Student: The target is a transglutaminase-like superfamily protein from Bacillus: MLKVRVQVFLLLFYIDYLLDKKGLKETCEWIKTKKRKVTQDSVKPEELYKICEIIQTACNKHFLKDKALCLHQSLVGYYILSKNGYNVNMCVGASKVNFTAHAWIEFQERVINDTPDVKEAHNVLFSI

The starting design is a 63-residue minibinder: NPKYFSEEDAKELMEKSKDPEAARDFLIDKKEELGVDPEEFIDEAQSVMEGYLKEEEELAEQQ

In silico complex, binder last:
Amino acid sequence: MLKVRVQVFLLLFYIDYLLDKKGLKETCEWIKTKKRKVTQDSVKPEELYKICEIIQTACNKHFLKDKALCLHQSLVGYYILSKNGYNVNMCVGASKVNFTAHAWIEFQERVINDTPDVKEAHNVLFSI
Amino acid sequence: NPKYFSEEDAKELMEKSKDPEAARDFLIDKKEELGVDPEEFIDEAQSVMEGYLKEEEELAEQQ
């Protein structure tokens, strides 16, 4: 509970720094190096939904809240979940309607940090 | 006894957080001074911050 909130608080500053100074490609390369062996592949989806809800809440209350949108939130979520042995992917896609970019996290082909509709509403540009 | 991040650093980070760019710069500058791996730095800072914030909550409840 407190652990995840503090982790999000610190990570938002560092990930914002990486995005600002190094760009998305290098930030993704760094985050991928934090992936651990998958040890949590039979966990209930409810556990991951709650973690993602805590992350979203912490981002919305953060002093960087105006910048901590879907990309920051998904990168932070990917870092935390991957480091804890969950086999997740982060997707970045463009809306099929208006081409706006969006980012989200999937677990077992399910969107866990956004509505299920985002998967059908976007063309995936890349995933990690 | 933490190597990279102190309770005084936690206090300063929270005070600077009212200006988020200053807080970000403080945190990054501290990591760069020490030349430490970002993950190790973040993990230690997290432990110190958890202790600091828990102490602040306890003091507030006593008042």
């Amino acid at each position: 509970m407190l652990k995840v909130r503090v982790q999000v608080f610190l990570l938002l500053f560092y990930i914002d720094y990486l995005l600002d100074k190094k760009g998305l490609k290098e930030t993704c390369e760094w985050i991928k190096t934090k992936k651990r062996k998958v040890t949590q592949d039979s966990v209930k989806p409810e556990e991951l939904y709650k973690i993602c809800e805590i992350i979203q809440t912490a981002c919305n209350k953060h002093f960087l809240k105006d910048k901590a949108l879907c990309l920051h939130q998904s990168l932070v979520g990917y870092y935390i979940l991957s480091k804890n042995g969950y086999n997740v992917n982060m997707c970045v896609g463009a809306s099929k309607v208006n081409f706006t970019a969006h980012a989200w996290i999937e677990f077992q082909e399910r969107v866990i940090n956004d509505t299920p509709d985002v998967k059908e509403a976007h063309n995936v540009l890349f995933s990690i | 006894n933490p190597k990279y991040f102190s309770e005084e650093d936690a206090k300063e980070l929270m005070e600077k957080s009212k200006d988020p760019e200053a807080a970000r710069d403080f945190l990054i500058d501290k990591k760069e001074e020490l030349g430490v791996d970002p993950e190790e730095f973040i993990d230690e800072a997290q432990s110190v911050m958890e202790g600091y914030l828990k102490e602040e909550e306890e003091l507030a409840e006593q008042q």

How does it sit?

Tutor: Its three helices cover a hydrophobic strip of the target that includes V6, F9, L10, F13 and Y14. Salt bridges flank the strip: binder R24 pairs with target D16 and D20, and binder E39 with target K34, R36 and K83. All structures and effects on binding here are computed estimates, not measured results.

Student: Does L13F+A45D raise, lower or preserve binding?

Tutor: It lowers predicted binding. In helix 1, L13 touches target F9, and the larger phenylalanine also reaches L10 and F13. In helix 3, A45 grazes target L10, while aspartate finds no steady partner. A charge beside the hydrophobic strip may cost more than the ring gains. The starting design remains our template, the best so far.

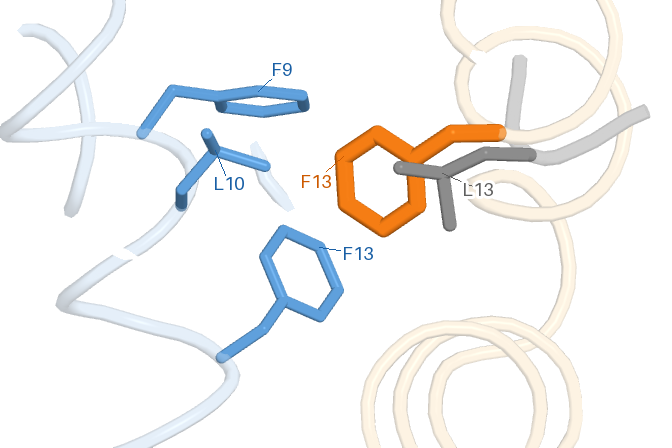
L13F is shown with target F9, L10 and F13, with the old side chain gray, the new one orange and target residues blue. The close-ups each come from a single predicted structure, whose polar contacts are dashed; the text counts only contacts that most of the models share.

Student: I need a binder at least as good as the template. Does M14Q+P38R+Q46M clear that bar?

Tutor: No, it is predicted to fall far short, with no reliable placement on the target. In the template, M14 meets target F9, P38 meets target Y14 and W30, and Q46 hydrogen-bonds to the backbone of target K3. Methionine cannot supply that bond, though any of the edits could be responsible.

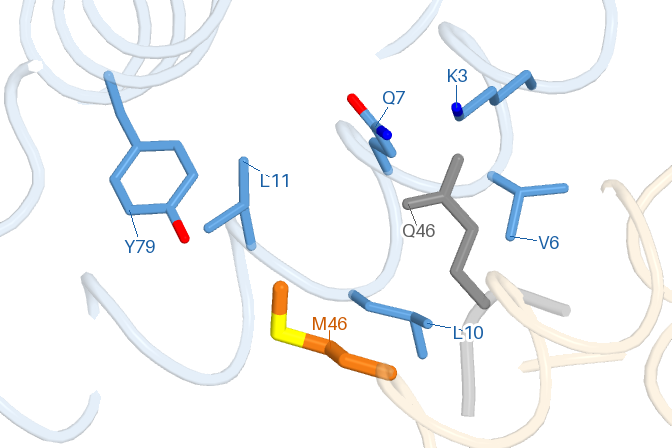
Q46M is shown near target K3, V6 and Q7.

Student: Would A23S+E39G strengthen the binder's grip?

Tutor: No, the predicted grip weakens sharply, and the pose is uncertain. Serine adds polarity where A23 touches target F13. Glycine removes the charge behind E39's salt bridges and may also loosen helix 3.

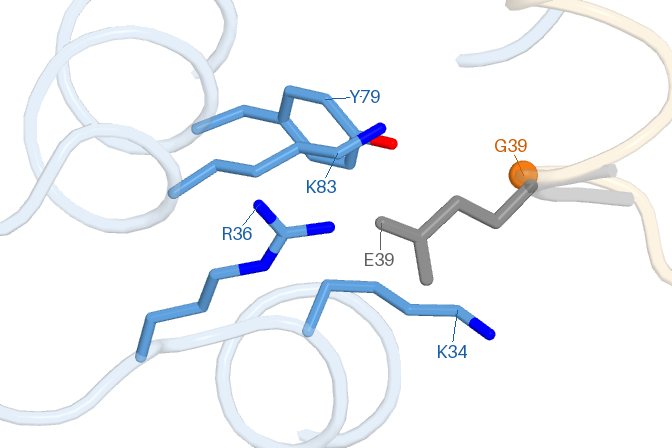
E39G appears with target K34, R36 and K83.

Student: What does R24A+D43P do to binding?

Tutor: It lowers predicted binding greatly, leaving no dependable pose. Alanine cannot reproduce R24's salt bridges or its packing against target F13 and Y17. Proline gives up D43's bridge to target K83 and probably distorts helix 3.

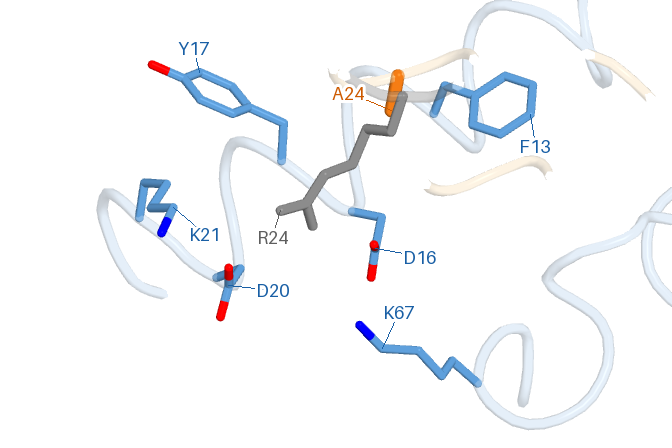
R24A is laid onto the template's pose near target D16 and D20.

Student: Does R24M+E39R at least match the template?

Tutor: No, it ranks far below in the predictions, without a settled position. Methionine has no charge for the target's aspartates, and arginine at 39 would face the target's positive cluster. Both flanks plausibly suffer.

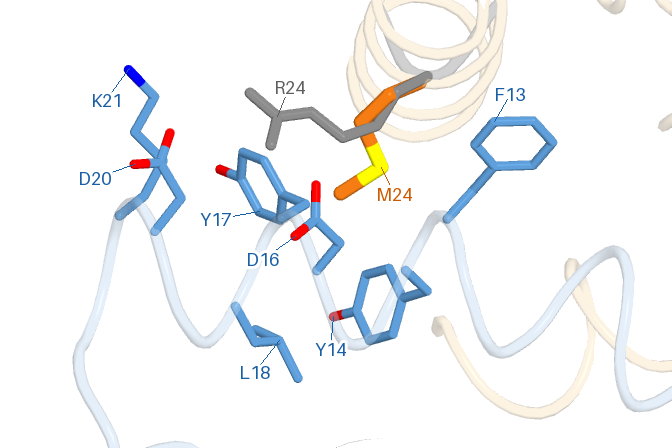
R24M is overlaid on the template's pose beside target D16, Y17 and D20.

Student: Would L27K+E39Q+E50M tighten the hold?

Tutor: No, the modelled hold is much weaker and the placement doubtful. L27 in helix 2 lies against target L10 and F13, a likely poor setting for lysine. Glutamine neutralizes position 39. Any effect of methionine replacing E50, beside target L2, K3 and V6, is obscured.

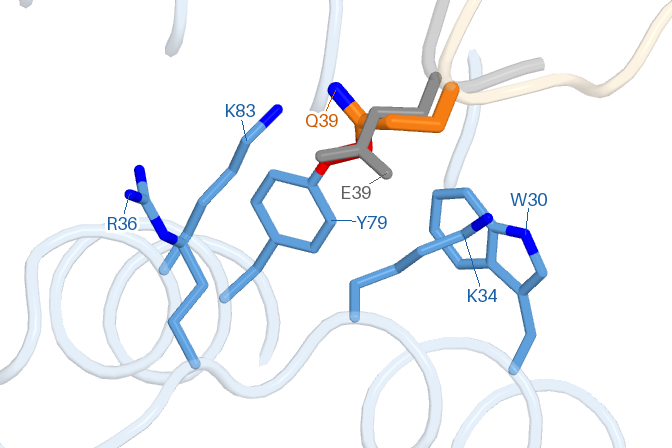
E39Q is drawn with target K34, R36 and K83.

Student: Does binding rise, fall or hold with R24K+K31Y+I42A?

Tutor: It is predicted to fall steeply, with no clear pose. Lysine keeps R24's charge but lacks its broad hydrogen-bonding tip. Tyrosine adds bulk where K31 meets target Y14, and alanine shortens I42, which touches target L11 and Y14. This candidate cannot tell us whether lysine alone would serve.

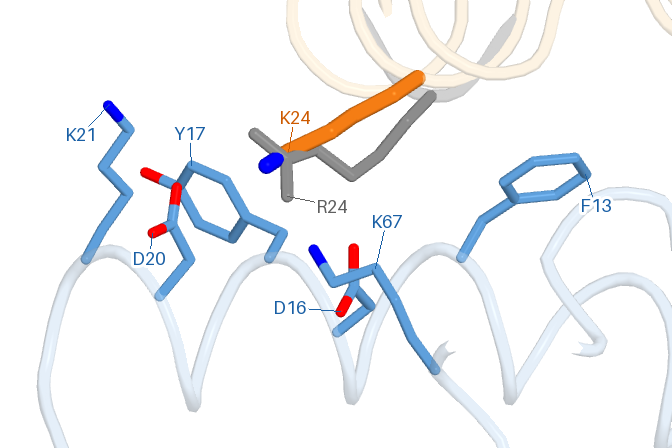
R24K is placed on the template's pose near target D16 and D20.

Student: Is L13S+R24M as good as the template?

Tutor: No, it is computed to be far worse, and its docking is unresolved. Serine offers target F9 less hydrophobic surface than leucine does, and methionine again forfeits R24's salt bridges. Either loss could matter.

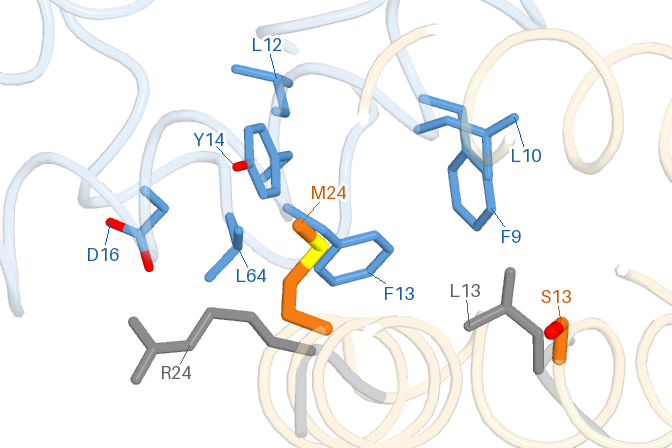
R24M and L13S are laid onto the template's pose by target F9, F13 and D16.

Student: Would K31E+Q46E strengthen the grip?

Tutor: No, predicted binding stays roughly where it was. Position 31 loses most of its contact with target Y14, while binder E32 gains a hydrogen bond to target Y17. Position 46 trades its bond to target K3's backbone for one to target Q7. These changes may offset each other, and the template stays.

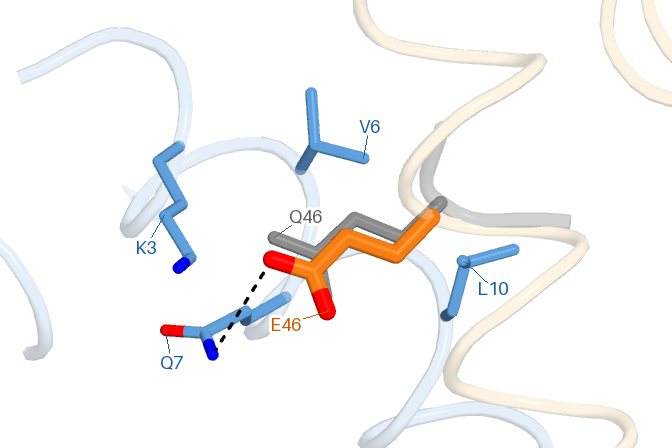
Q46E appears beside target K3, V6 and Q7.

Student: Which way does K31Y+E39R+L53A move binding, if at all?

Tutor: Far downward in the predictions, with no trustworthy pose. Reversing E39's charge beside target K34, R36 and K83 is a natural suspect. Still, tyrosine could crowd target Y14, and alanine trims L53, which brushes target V6.

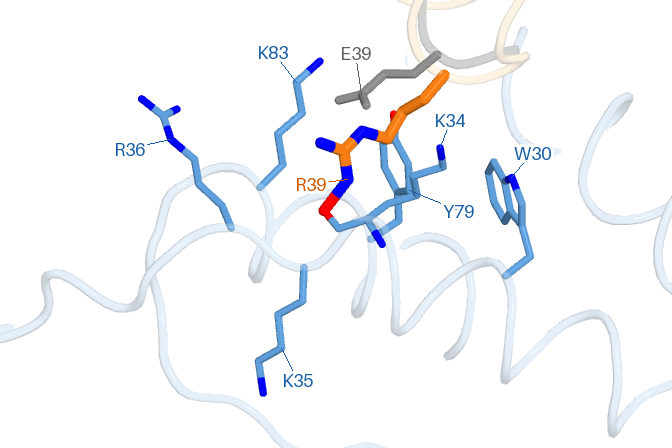
E39R is shown among target K34, R36 and K83.

Student: Does S17D+R24M+E50Q clear the template's bar?

Tutor: No, it is expected to miss by a wide margin, and its placement is unclear. Aspartate puts a charge where S17 meets F63 in a target loop, and glutamine neutralizes E50. Every candidate with R24M so far fares badly, which suggests that those salt bridges matter.

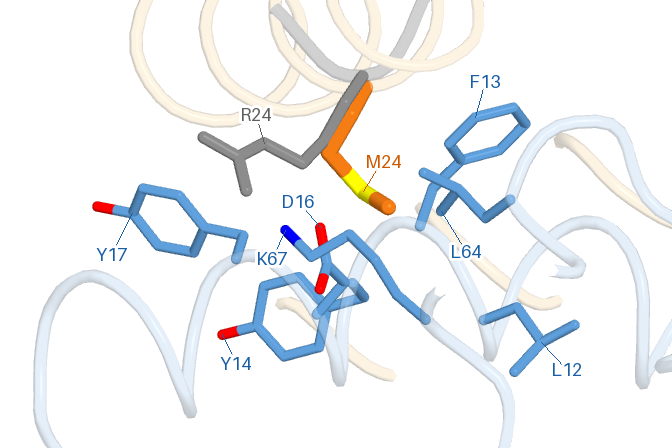
R24M is superimposed on the template's pose near target F13, D16 and Y17.

Student: Would N1P+E50V give a firmer grip?

Tutor: Yes, it strengthens predicted binding. Position 1 has no steady target contact either way. V50, in helix 3, touches target L2, K3 and V6 just as glutamate does. Valine probably suits that largely nonpolar patch better, though proline may contribute. Both edits enter the template.

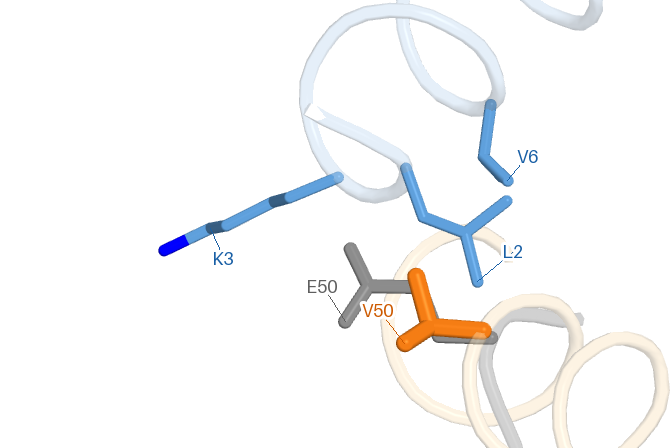
E50V is drawn against target L2, K3 and V6.

Student: Does E39R+I42L+L53R raise, lower or preserve binding?

Tutor: It lowers predicted binding drastically, and no convincing pose emerges. In this template E39 bridges to target K34 and K83, which would likely repel arginine. Leucine reshapes the side chain at 42, next to target Y14, and L53R brings charge near target L2 and V6.

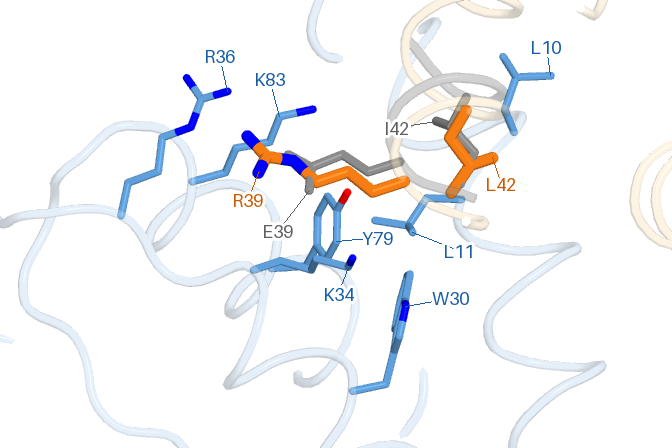
E39R and I42L appear with target L11, K34 and K83.

Student: Does E39D+V50E+K54E measure up to the template?

Tutor: No, the prediction puts it far behind. The shorter D39 keeps the bridge to target K83 and gains a hydrogen bond to target Y79, but loses the bridge to target K34, which binder D37 picks up. Positions 50 and 54 keep their neighbours. Shorter reach at 39 and renewed charge at 50 may both hurt.

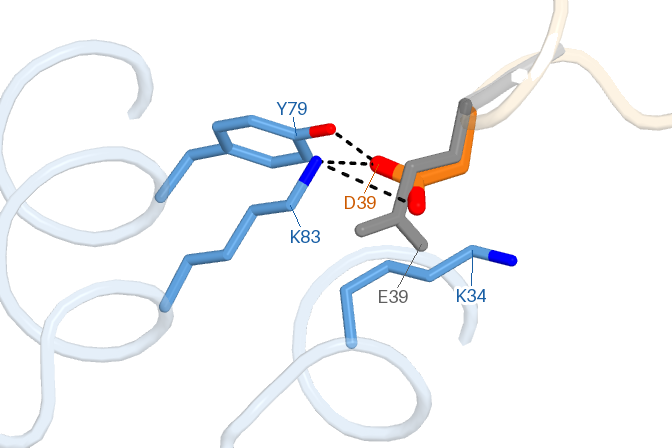
E39D is shown with target K34, Y79 and K83.

Student: Would E8S+K31L+K54E strengthen the hold?

Tutor: Yes, the modelled hold is stronger. L31 in helix 2 rests against target Y14, as lysine does, but plausibly makes a better nonpolar partner for the ring. Position 8 stays off the interface, and 54 still touches target L2. Binder S17, E32 and D37 gain contacts with target F9, Y17 and K34, respectively. All three edits join the template.

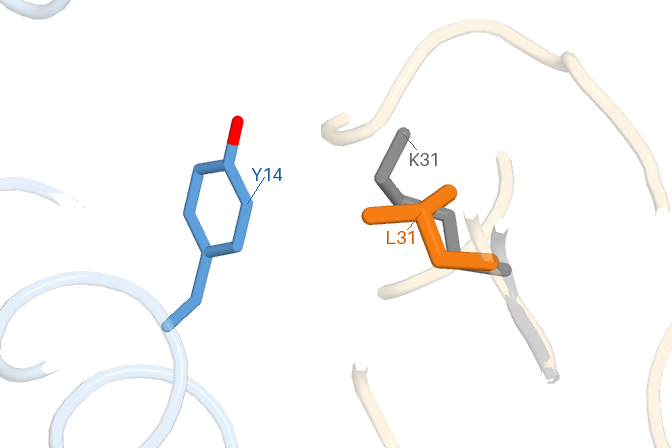
K31L is drawn beside target Y14.

Student: How does L31A+E55V affect binding?

Tutor: It lowers predicted binding greatly. Alanine loses leucine's contact with target Y14, and binder A45 loses target L10. Position 55 has no steady contact before or after, so the shortened side chain at 31 is the likelier cause.

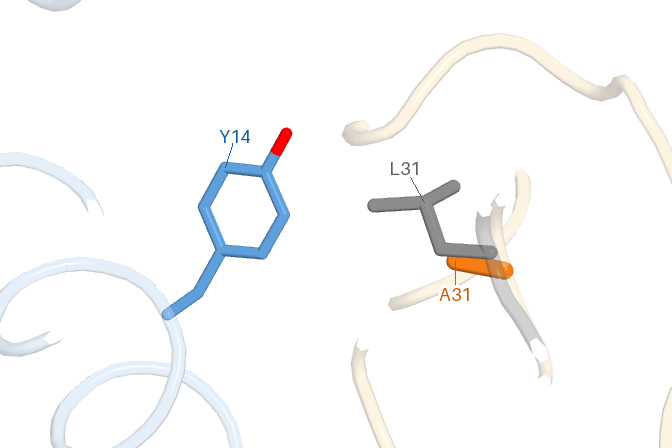
L31A is drawn beside target Y14.

Student: Is L27E+I28K+D43N at least the template's equal?

Tutor: No, it is predicted to fall short. Position 27 keeps target L10 but loses F13, and 28 keeps target Y17 but loses Y14. At 43, the salt bridge to target K83 becomes a hydrogen bond. Charged side chains seem to cover the aromatic rings poorly.

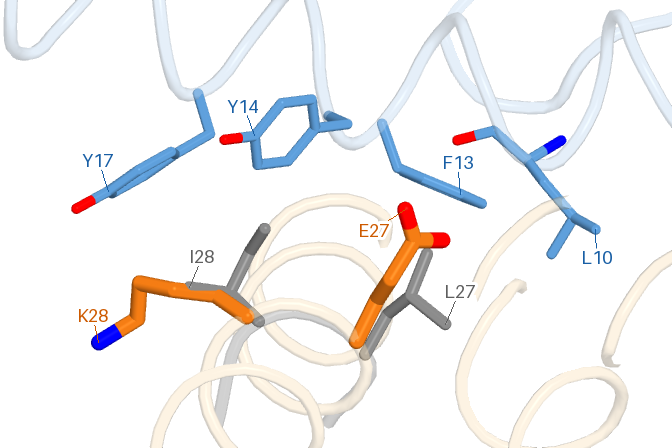
L27E and I28K appear with target L10, F13, Y14 and Y17.

Student: Would A45M+Q46L+M49N improve the grip?

Tutor: No, the expected grip is far weaker, with no well-defined pose. Methionine may crowd the spot where A45 meets target L10. Leucine cannot make Q46's hydrogen bond, and asparagine is a short, polar substitute for M49 against target V6 and F9.

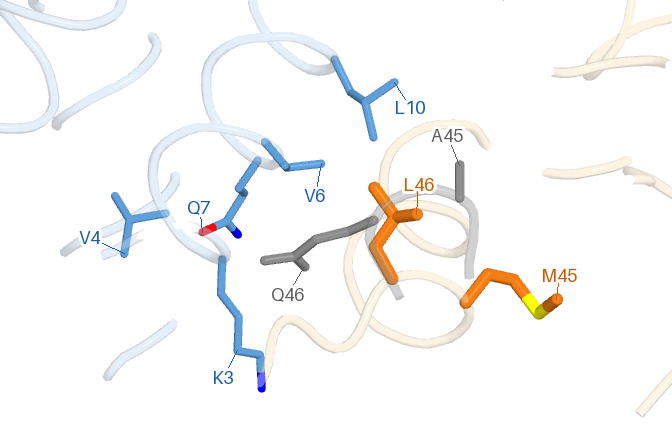
Q46L and A45M are laid onto the template's pose near target K3, Q7 and L10.

Student: Which design is best overall?

Tutor: The one carrying N1P+E8S+K31L+E50V+K54E, predicted to bind far better than the start and with a confidently modelled interface: PPKYFSESDAKELMEKSKDPEAARDFLIDKLEELGVDPEEFIDEAQSVMVGYLEEEEELAEQQ

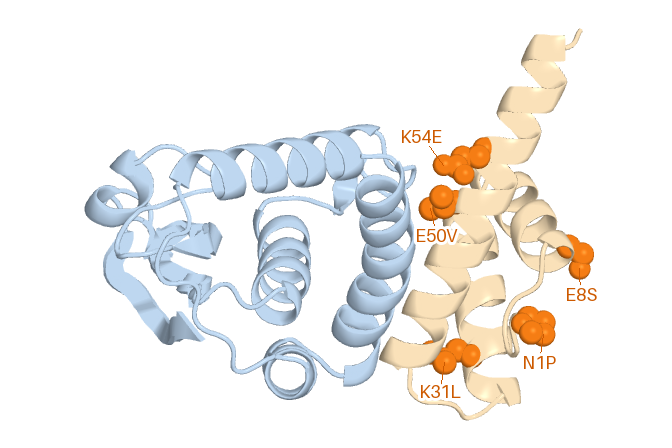
The final complex shows the target in pale blue and the binder in pale orange, with side chains that differ from the start as orange spheres.

Student: What does this target want from a binder?

Tutor: The predictions favor nonpolar cover along the target's strip: binder L13, M14 and M49 around target F9, binder L27 on target L10 and F13, and binder I28 and I42 on target Y14. They also favor leucine at 31 and valine at 50. At the edges, they favor binder R24 facing the target's aspartates, and binder E39 and D43 facing its basic cluster. Position 46 appears to suit a hydrogen-bonding side chain, either glutamine or glutamate.

Since every candidate combines edits, these preferences are inferences. They argue against charges at 27 and 28, small side chains at 31 and 42, a new proline or glycine in helix 3, and removing or reversing the charges at 24 and 39.